Target, a thioesterase domain-containing protein: MQIRTHLSIQRKWVGQALEVETDHFARASLVTTDAMVVDERGLVHGGFSFGLADYAAMLAVNHPNVVLTSVRVNFVHPVKVGDILLALARVVEKKENKRKVQVEIRVADHAVLEGEFYCVILEKHVFDIVGSSEN

Starting binder, a nanobody (VHH): DVQLVESGGGLVQAGGSLRLSCAASGFTSSDLEMYWGRQAPGKGREWVSDISGDGRYTYYASSVKGRFTISRDNAKNTLYLQMNNLKPEDTALYYCVKLYRPSPTEVGSVWGQGTQVTVSS

Predicted structure:
Amino acid sequence: MQIRTHLSIQRKWVGQALEVETDHFARASLVTTDAMVVDERGLVHGGFSFGLADYAAMLAVNHPNVVLTSVRVNFVHPVKVGDILLALARVVEKKENKRKVQVEIRVADHAVLEGEFYCVILEKHVFDIVGSSEN
Amino acid sequence: DVQLVESGGGLVQAGGSLRLSCAASGFTSSDLEMYWGRQAPGKGREWVSDISGDGRYTYYASSVKGRFTISRDNAKNTLYLQMNNLKPEDTALYYCVKLYRPSPTEVGSVWGQGTQVTVSS
């Protein structure tokens, strides 16, 4: 499947795509590193779990003009440096240009994040929309 | 040089059973997840089942839960899918995927070519 969104994203910070089925589902992974920890105990900042989840959700929609509008997430287990995060994102609702994407992130034997990501597929790049307010 | 080869597909009547195998070779360092997916003719791919690297944890799509059982034999480097009570909507090309680590900072995936399962009514 061809990836049609987030083409310039930095894989080392938000993860990599493993499988993409446009407007249906996606899998993505992130290997957590020392650059992501919040303390000397190796606790990984929750922003990296969120970043992977958002990336997976956008890949599941896979439209060049998809944007995130709102999210409801639970961080259900801490992440330790070296953990390999595996995300599965599934489009569970489609209404006109809106999408609801359900995301789960697992490390080996347990979930670390569960959430719902609400997206909109815009007609053109979001900067072209804000820049088109003439009149 | 990593390879996956599926086998065990075929034609079966509704209510029947099949056991799929996926032989993996060329892997040196990974006990990450393996999984089965499927694709019906003219349709998108569908997730079927995942298994953890050590085989202790299994996950199923709701459409197959209770009918399919995933397992792995790490000594033989082989993934299995036992499919019972097959239905016509299970007709698809079934493929296995193995996640692995090509480096300490990367996760890769390798995909089999798939084995066809056809369930007649």
């Amino acid at each position: 499947m061809q990836i049609r969104t987030h083409l310039s994203i930095q894989r080392k910070w938000v993860g990599q795509a493993l499988e993409v089925e446009t407007d249906h589902f996606a899998r993505a992974s992130l290997v957590t590193t020392d650059a992501m920890v919040v303390d000397e105990r190796g606790l990984v900042h929750g922003g990296f779990s969120f970043g992977l989840a958002d990336y997976a959700a956008m890949l599941a929609v896979n439209h060049p003009n998809v944007v995130l509008t709102s999210v409801r997430v639970n961080f259900v287990h801490p992440v330790k440096v070296g953990d390999i995060l595996l995300a599965l994102a599934r489009v569970v609702e489609k209404k006109e240009n809106k999408r609801k994407v359900q995301v789960e992130i697992r490390v080996a034997d347990h979930a670390v994040l569960e959430g719902e990501f609400y997206c909109v597929i815009l007609e053109k790049h979001v900067f072209d929309i804000v820049g088109s307010s003439e009149n | 040089d990593v390879q996956l080869v599926e086998s065990g597909g075929g034609l079966v009547q509704a209510g029947g059973s099949l056991r799929l195998s996926c032989a993996a070779s060329g892997f040196t360092s990974s006990d990450l997840e393996m999984y089965w997916g499927r694709q019906a003719p003219g349709k998108g791919r569908e997730w079927v089942s995942d298994i953890s690297g050590d085989g202790r944890y299994t996950y199923y799509a709701s459409s197959v839960k209770g009918r399919f059982t995933i397992s792995r034999d790490n000594a033989k480097n082989t993934l299995y899918l036992q499919m019972n009570n097959l239905k016509p909507e299970d007709t698809a090309l079934y493929y296995c995927v193995k996640l692995y680590r090509p480096s300490p900072t990367e996760v890769g995936s390798v995909w089999g070519q798939g084995t066809q399962v056809t369930v007649s009514s």

The site lies mostly on the target's strands, where hydrophobic L18, I84, L86 and L88 sit among charged E19, E21, R27 and R106. A target loop adds D109. Numbering is sequential along each chain, not by an antibody scheme.

All structures and binding effects here come from computation, not measurement. Each candidate is built on, and compared with, the template: the best design so far.

## Candidate 1

Binder D50, in CDR2, forms salt bridges with target R27 and R106. Is binding increased, decreased or unchanged by D50->K?

Prediction: Decreased, sharply. No reliable pose emerges. Lysine puts a positive charge beside two arginines, probably turning attraction into repulsion.

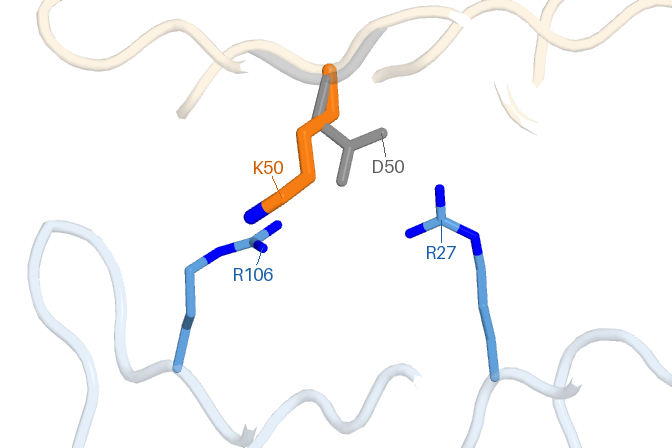
D50->K, laid onto the template's pose near target R27 and R106, with the old side chain gray, the new one orange and target residues blue. In every panel, a dashed line is a polar contact in that particular model; the text counts only contacts that most of the models share.

## Candidate 2

Binder E33, in CDR1, rests on target L86 and pairs with R106. Binder E106, in CDR3, grazes target Q16 and V31. Is E33->D + E106->A a good or bad idea for binding?

Prediction: Bad idea; modelled binding drops. D33 keeps both contacts, and A106 brushes only target V31. Such small contact changes do not explain the loss.

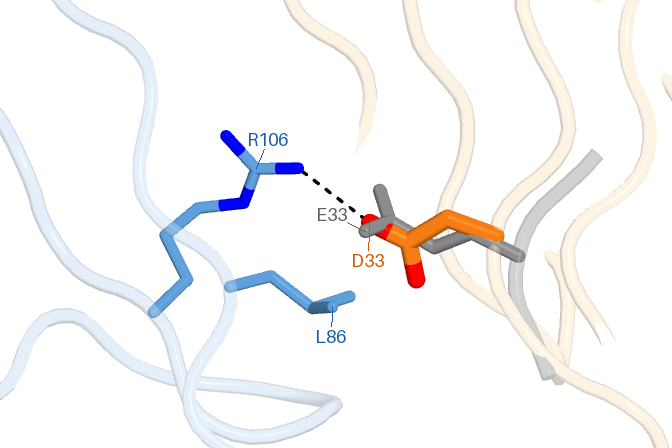
E33->D, with target L86 and R106.

## Candidate 3

Binder D50 pairs with target R27 and R106, while G108 in CDR3 has no lasting contact. Does D50->F + G108->I make a better binder?

Prediction: No, a far worse one. The complex cannot be modelled with confidence. Phenylalanine cannot form the salt bridges, a plausible cause, though added bulk at binder position 108 may also matter.

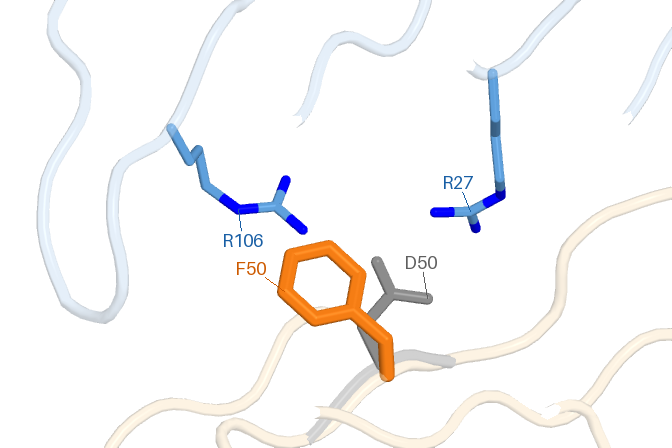
D50->F, laid onto the template's pose, with target R27 and R106.

## Candidate 4

Binder E33 contacts target L86 and R106, and T105 in CDR3 just reaches target V31. Does E33->D + T105->W increase binding, decrease it or leave it unchanged?

Prediction: About unchanged, so the template stays. D33 keeps target L86 but lacks the salt bridge, while W105 skims target Q16, V31 and T33. Tryptophan may offset a cost of the shorter acid, but neither mutation is tested alone.

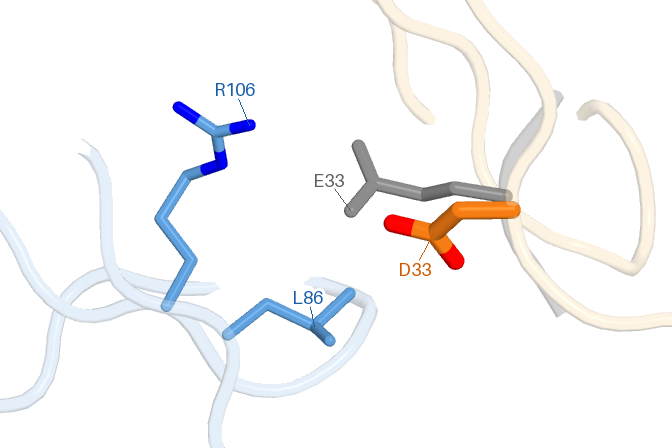
E33->D, beside target L86 and R106.

## Candidate 5

Binder Y35, in CDR1, hydrogen-bonds to target E19 and lies against R27. S109 in CDR3 grazes target L18. Y35->M + S109->W: good idea or bad?

Prediction: Bad idea; expected binding falls steeply. There is no dependable pose to inspect. Methionine lacks tyrosine's ring and hydroxyl, and tryptophan may crowd the interface, so either could be responsible.

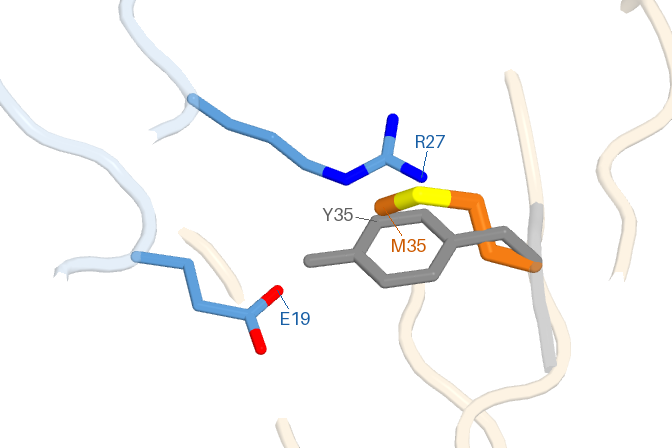
Y35->M, laid onto the template's pose, with target E19 and R27.

## Candidate 6

Again, binder Y35 engages target E19 and R27, and binder S109 lightly contacts target L18. Does Y35->F + S109->A improve the binder?

Prediction: No, it is much worse, and its placement is uncertain. Each mutation removes just a hydroxyl. Tyrosine's bond to target E19 seems the likelier loss to matter, although the pair does not isolate it.

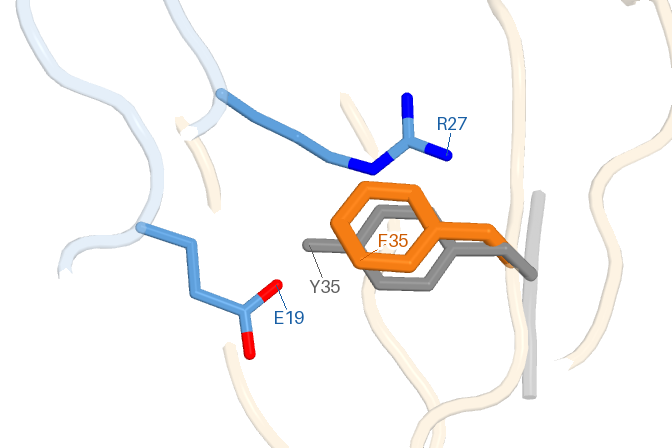
Y35->F, with target E19 and R27.

## Candidate 7

Binder S30, in CDR1, makes no stable contact, and Y57 in CDR2 leans on target D109. Is binding increased, decreased or unchanged by S30->G + Y57->S?

Prediction: Increased. G30 also stays out of steady contact, while S57 hydrogen-bonds to the backbone of target D109. A small polar residue may suit this loop better than a ring, though glycine could contribute indirectly. Both mutations enter the template.

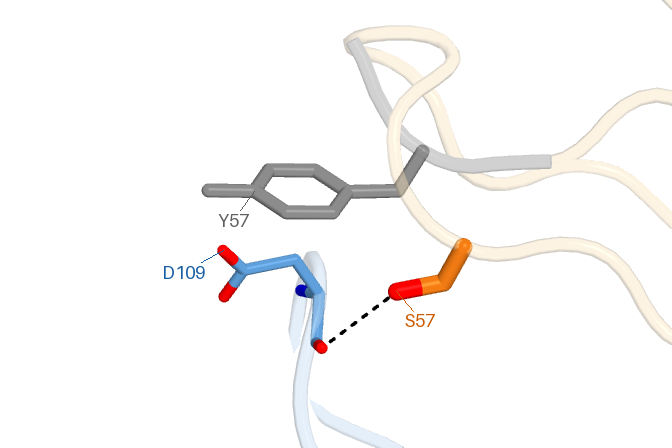
Y57->S, with target D109.

## Candidate 8

Binder D54, in CDR2, sits close to another acid, target D109. Is D54->S a good or bad idea for binding?

Prediction: Good idea; computed affinity rises greatly. S54 hydrogen-bonds to target D109, and binder S52 and S57 gain bonds to the same residue. Replacing a repelling charge with a hydroxyl probably lets CDR2 settle around the aspartate. The template takes this mutation.

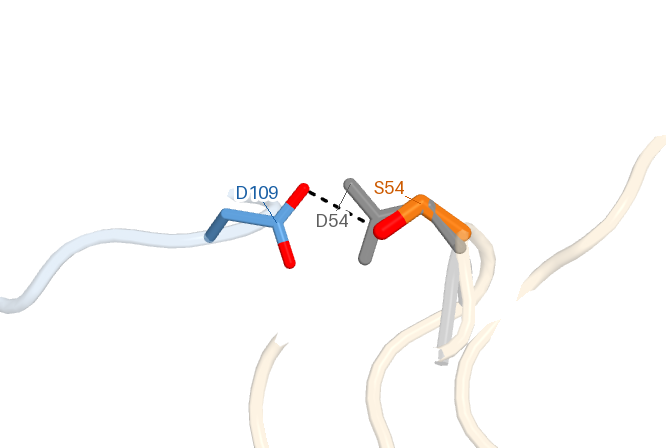
D54->S, with target D109.

## Candidate 9

In this template, binder E33 pairs with target R27 and R106 and rests on L86. R56 in CDR2 lies against target D109, forming a salt bridge. Does E33->L + R56->S make a better binder?

Prediction: No, a worse one. L33 only grazes those three partners, and S56 hydrogen-bonds to target D109. Binder S57 loses its backbone's bond to D109, and binder L99 its packing against target L86. Both mutations remove complementary charges, which probably explains the decline.

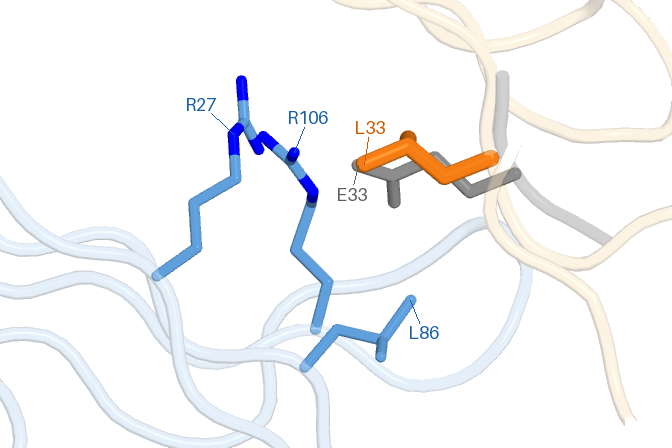
E33->L, with target R27, L86 and R106.

## Candidate 10

In the binder's CDR3, P102 has no lasting contact, and T105 skims target Q16, V31 and T33. How would you classify binding after P102->V + T105->L: increased, decreased or unchanged?

Prediction: Increased. Contacts at both positions stay the same, but binder L32 now packs against target L86. The local contacts do not explain the gain; a shift in loop shape is one possibility. Both mutations are carried forward.

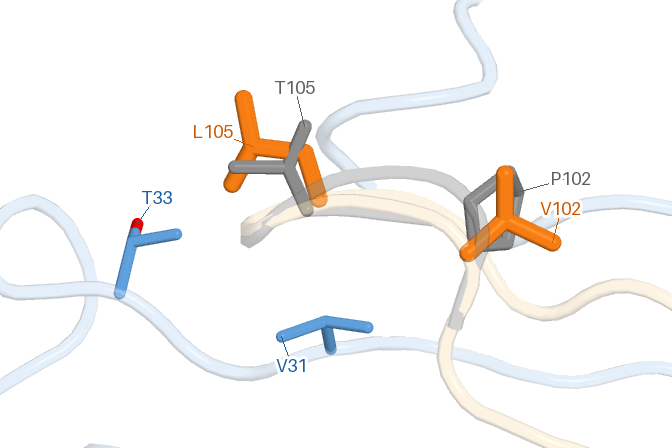
P102->V + T105->L, with target V31 and T33.

## Candidate 11

Binder S52, in CDR2, hydrogen-bonds to target D109, and P104 in CDR3 brushes target V31. S52->N + P104->I: good idea or bad?

Prediction: Bad idea; modelled binding drops heavily. N52 bonds to target D109 and the backbone of A108, and I104 still brushes V31. However, binder R56 loses its packing with D109, and binder S57 loses bonds to it. The larger asparagine may displace its neighbours, though removing the proline could also cost something.

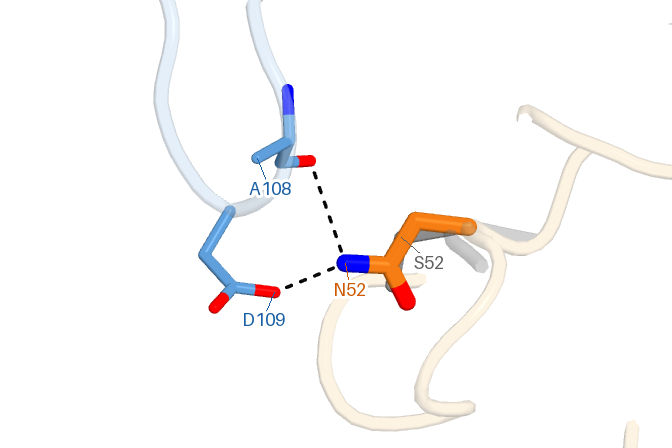
S52->N, with target A108 and D109.

## Candidate 12

Binder Y59, in CDR2, lies against target R106, while binder E106 grazes target Q16 and V31. Does Y59->L + E106->Q improve the binder?

Prediction: No, it makes it worse. L59 only skims target L88 and E104, and Q106 keeps the same faint contacts. Binder W47 and S52 gain packing with target F25 and D109 respectively, but binder S57 loses its hydrogen bonds to D109. The flat ring may support the target arginine better than leucine does, although the lost charge is not ruled out.

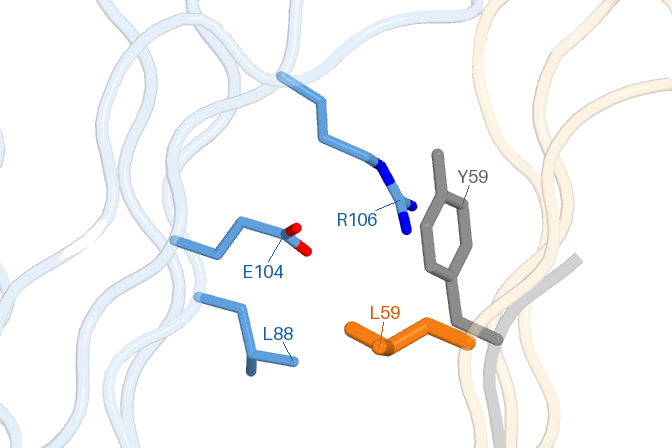
Y59->L, with target L88, E104 and R106.

## Candidate 13

Binder Y35 contacts target E19 and R27, and binder Y59 rests on target R106. Is binding increased, decreased or unchanged by Y35->M + Y59->S?

Prediction: Decreased, by a wide margin. M35 keeps target R27 but loses the E19 bond, and S59 has no stable partner. Binder E33 and D50 lose their salt bridges to target R106, and binder L32 its packing with target L86. New contacts from binder E33, S52 and S57 do not compensate. One or both tyrosines may help organize the charged network.

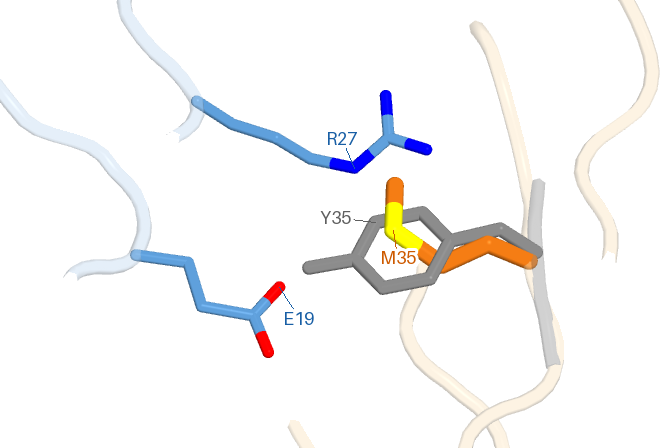
Y35->M, with target E19 and R27.

## Candidate 14

Binder E33 contacts target L86 and pairs with R106, while binder D50 bridges target R27 and R106. Is E33->I + D50->Y a good or bad idea?

Prediction: Bad idea; expected binding falls sharply. No trustworthy pose is found. Removing both acids probably leaves the target arginines without countercharges, and tyrosine may be too bulky.

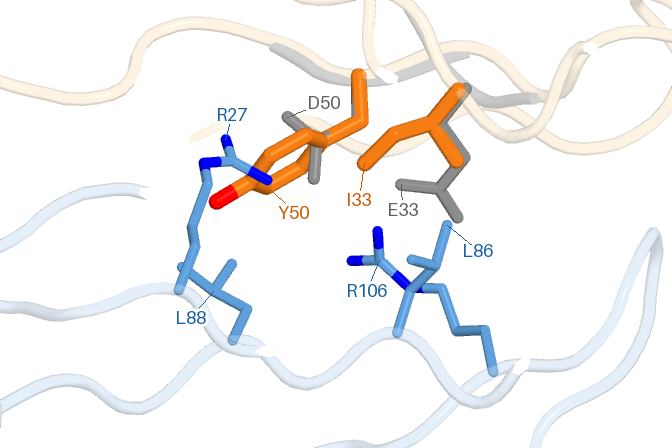
E33->I + D50->Y, laid onto the template's pose, with target R27, L86, L88 and R106.

## Candidate 15

Binder S54 hydrogen-bonds to target D109. Does S54->G make a better binder?

Prediction: No, a worse one. G54 scarcely reaches D109, binder S57 loses bonds to it, and binder L32 no longer packs against target L86. Since glycine is also uncharged, serine seems to do more than relieve repulsion, perhaps through its hydroxyl or a less flexible backbone.

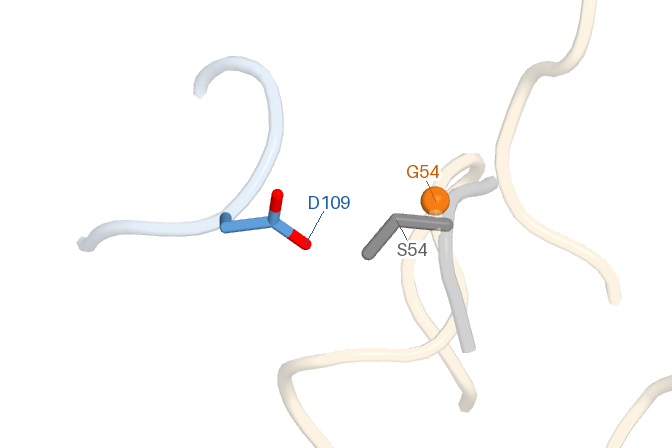
S54->G, with target D109.

## The best design and its interface

Candidate 10 is the best overall, with far better predicted binding than the start and a confidently modelled interface. It carries S30->G + D54->S + Y57->S + P102->V + T105->L.

Its sequence: DVQLVESGGGLVQAGGSLRLSCAASGFTSGDLEMYWGRQAPGKGREWVSDISGSGRSTYYASSVKGRFTISRDNAKNTLYLQMNNLKPEDTALYYCVKLYRVSPLEVGSVWGQGTQVTVSS

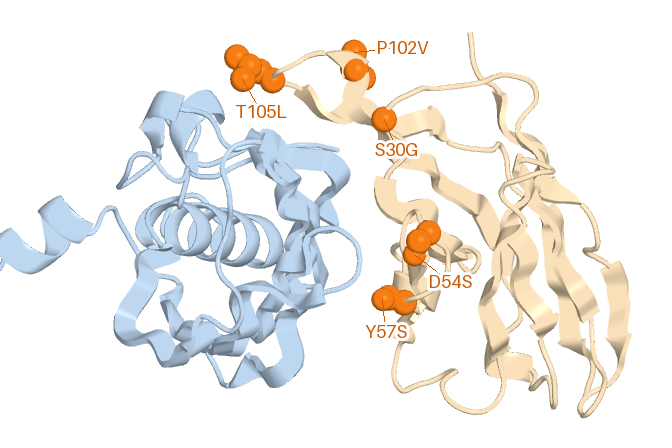
The whole final complex, with the target pale blue, the binder pale orange and side chains that differ from the start as orange spheres.

The predictions favor acids at binder positions 50 and 33, facing the target's R27 and R106 patch. They also favor tyrosines at binder 35, bonding to target E19, and 59, lying against target R106. Around target D109, they prefer small hydrogen-bonding side chains, binder S52, S54 and S57, alongside positively charged R56. Only positions 50 and 54 are tested singly, so the other preferences are less certain.

Binder L32, W47, L99, R101 and V107 cover the target's hydrophobic strand residues, while framework R45, Y95 and W111 meet the region around target E19 and E21. None of these is varied. Binder V102 and L105 are favored as a pair, despite little direct contact.

The predictions argue against like charges across the interface, as with lysine at binder 50 or aspartate at 54. They also disfavor designs that put an aromatic ring at 50, replace the tyrosine at 35 or 59, enlarge S52 or reduce S54 to glycine.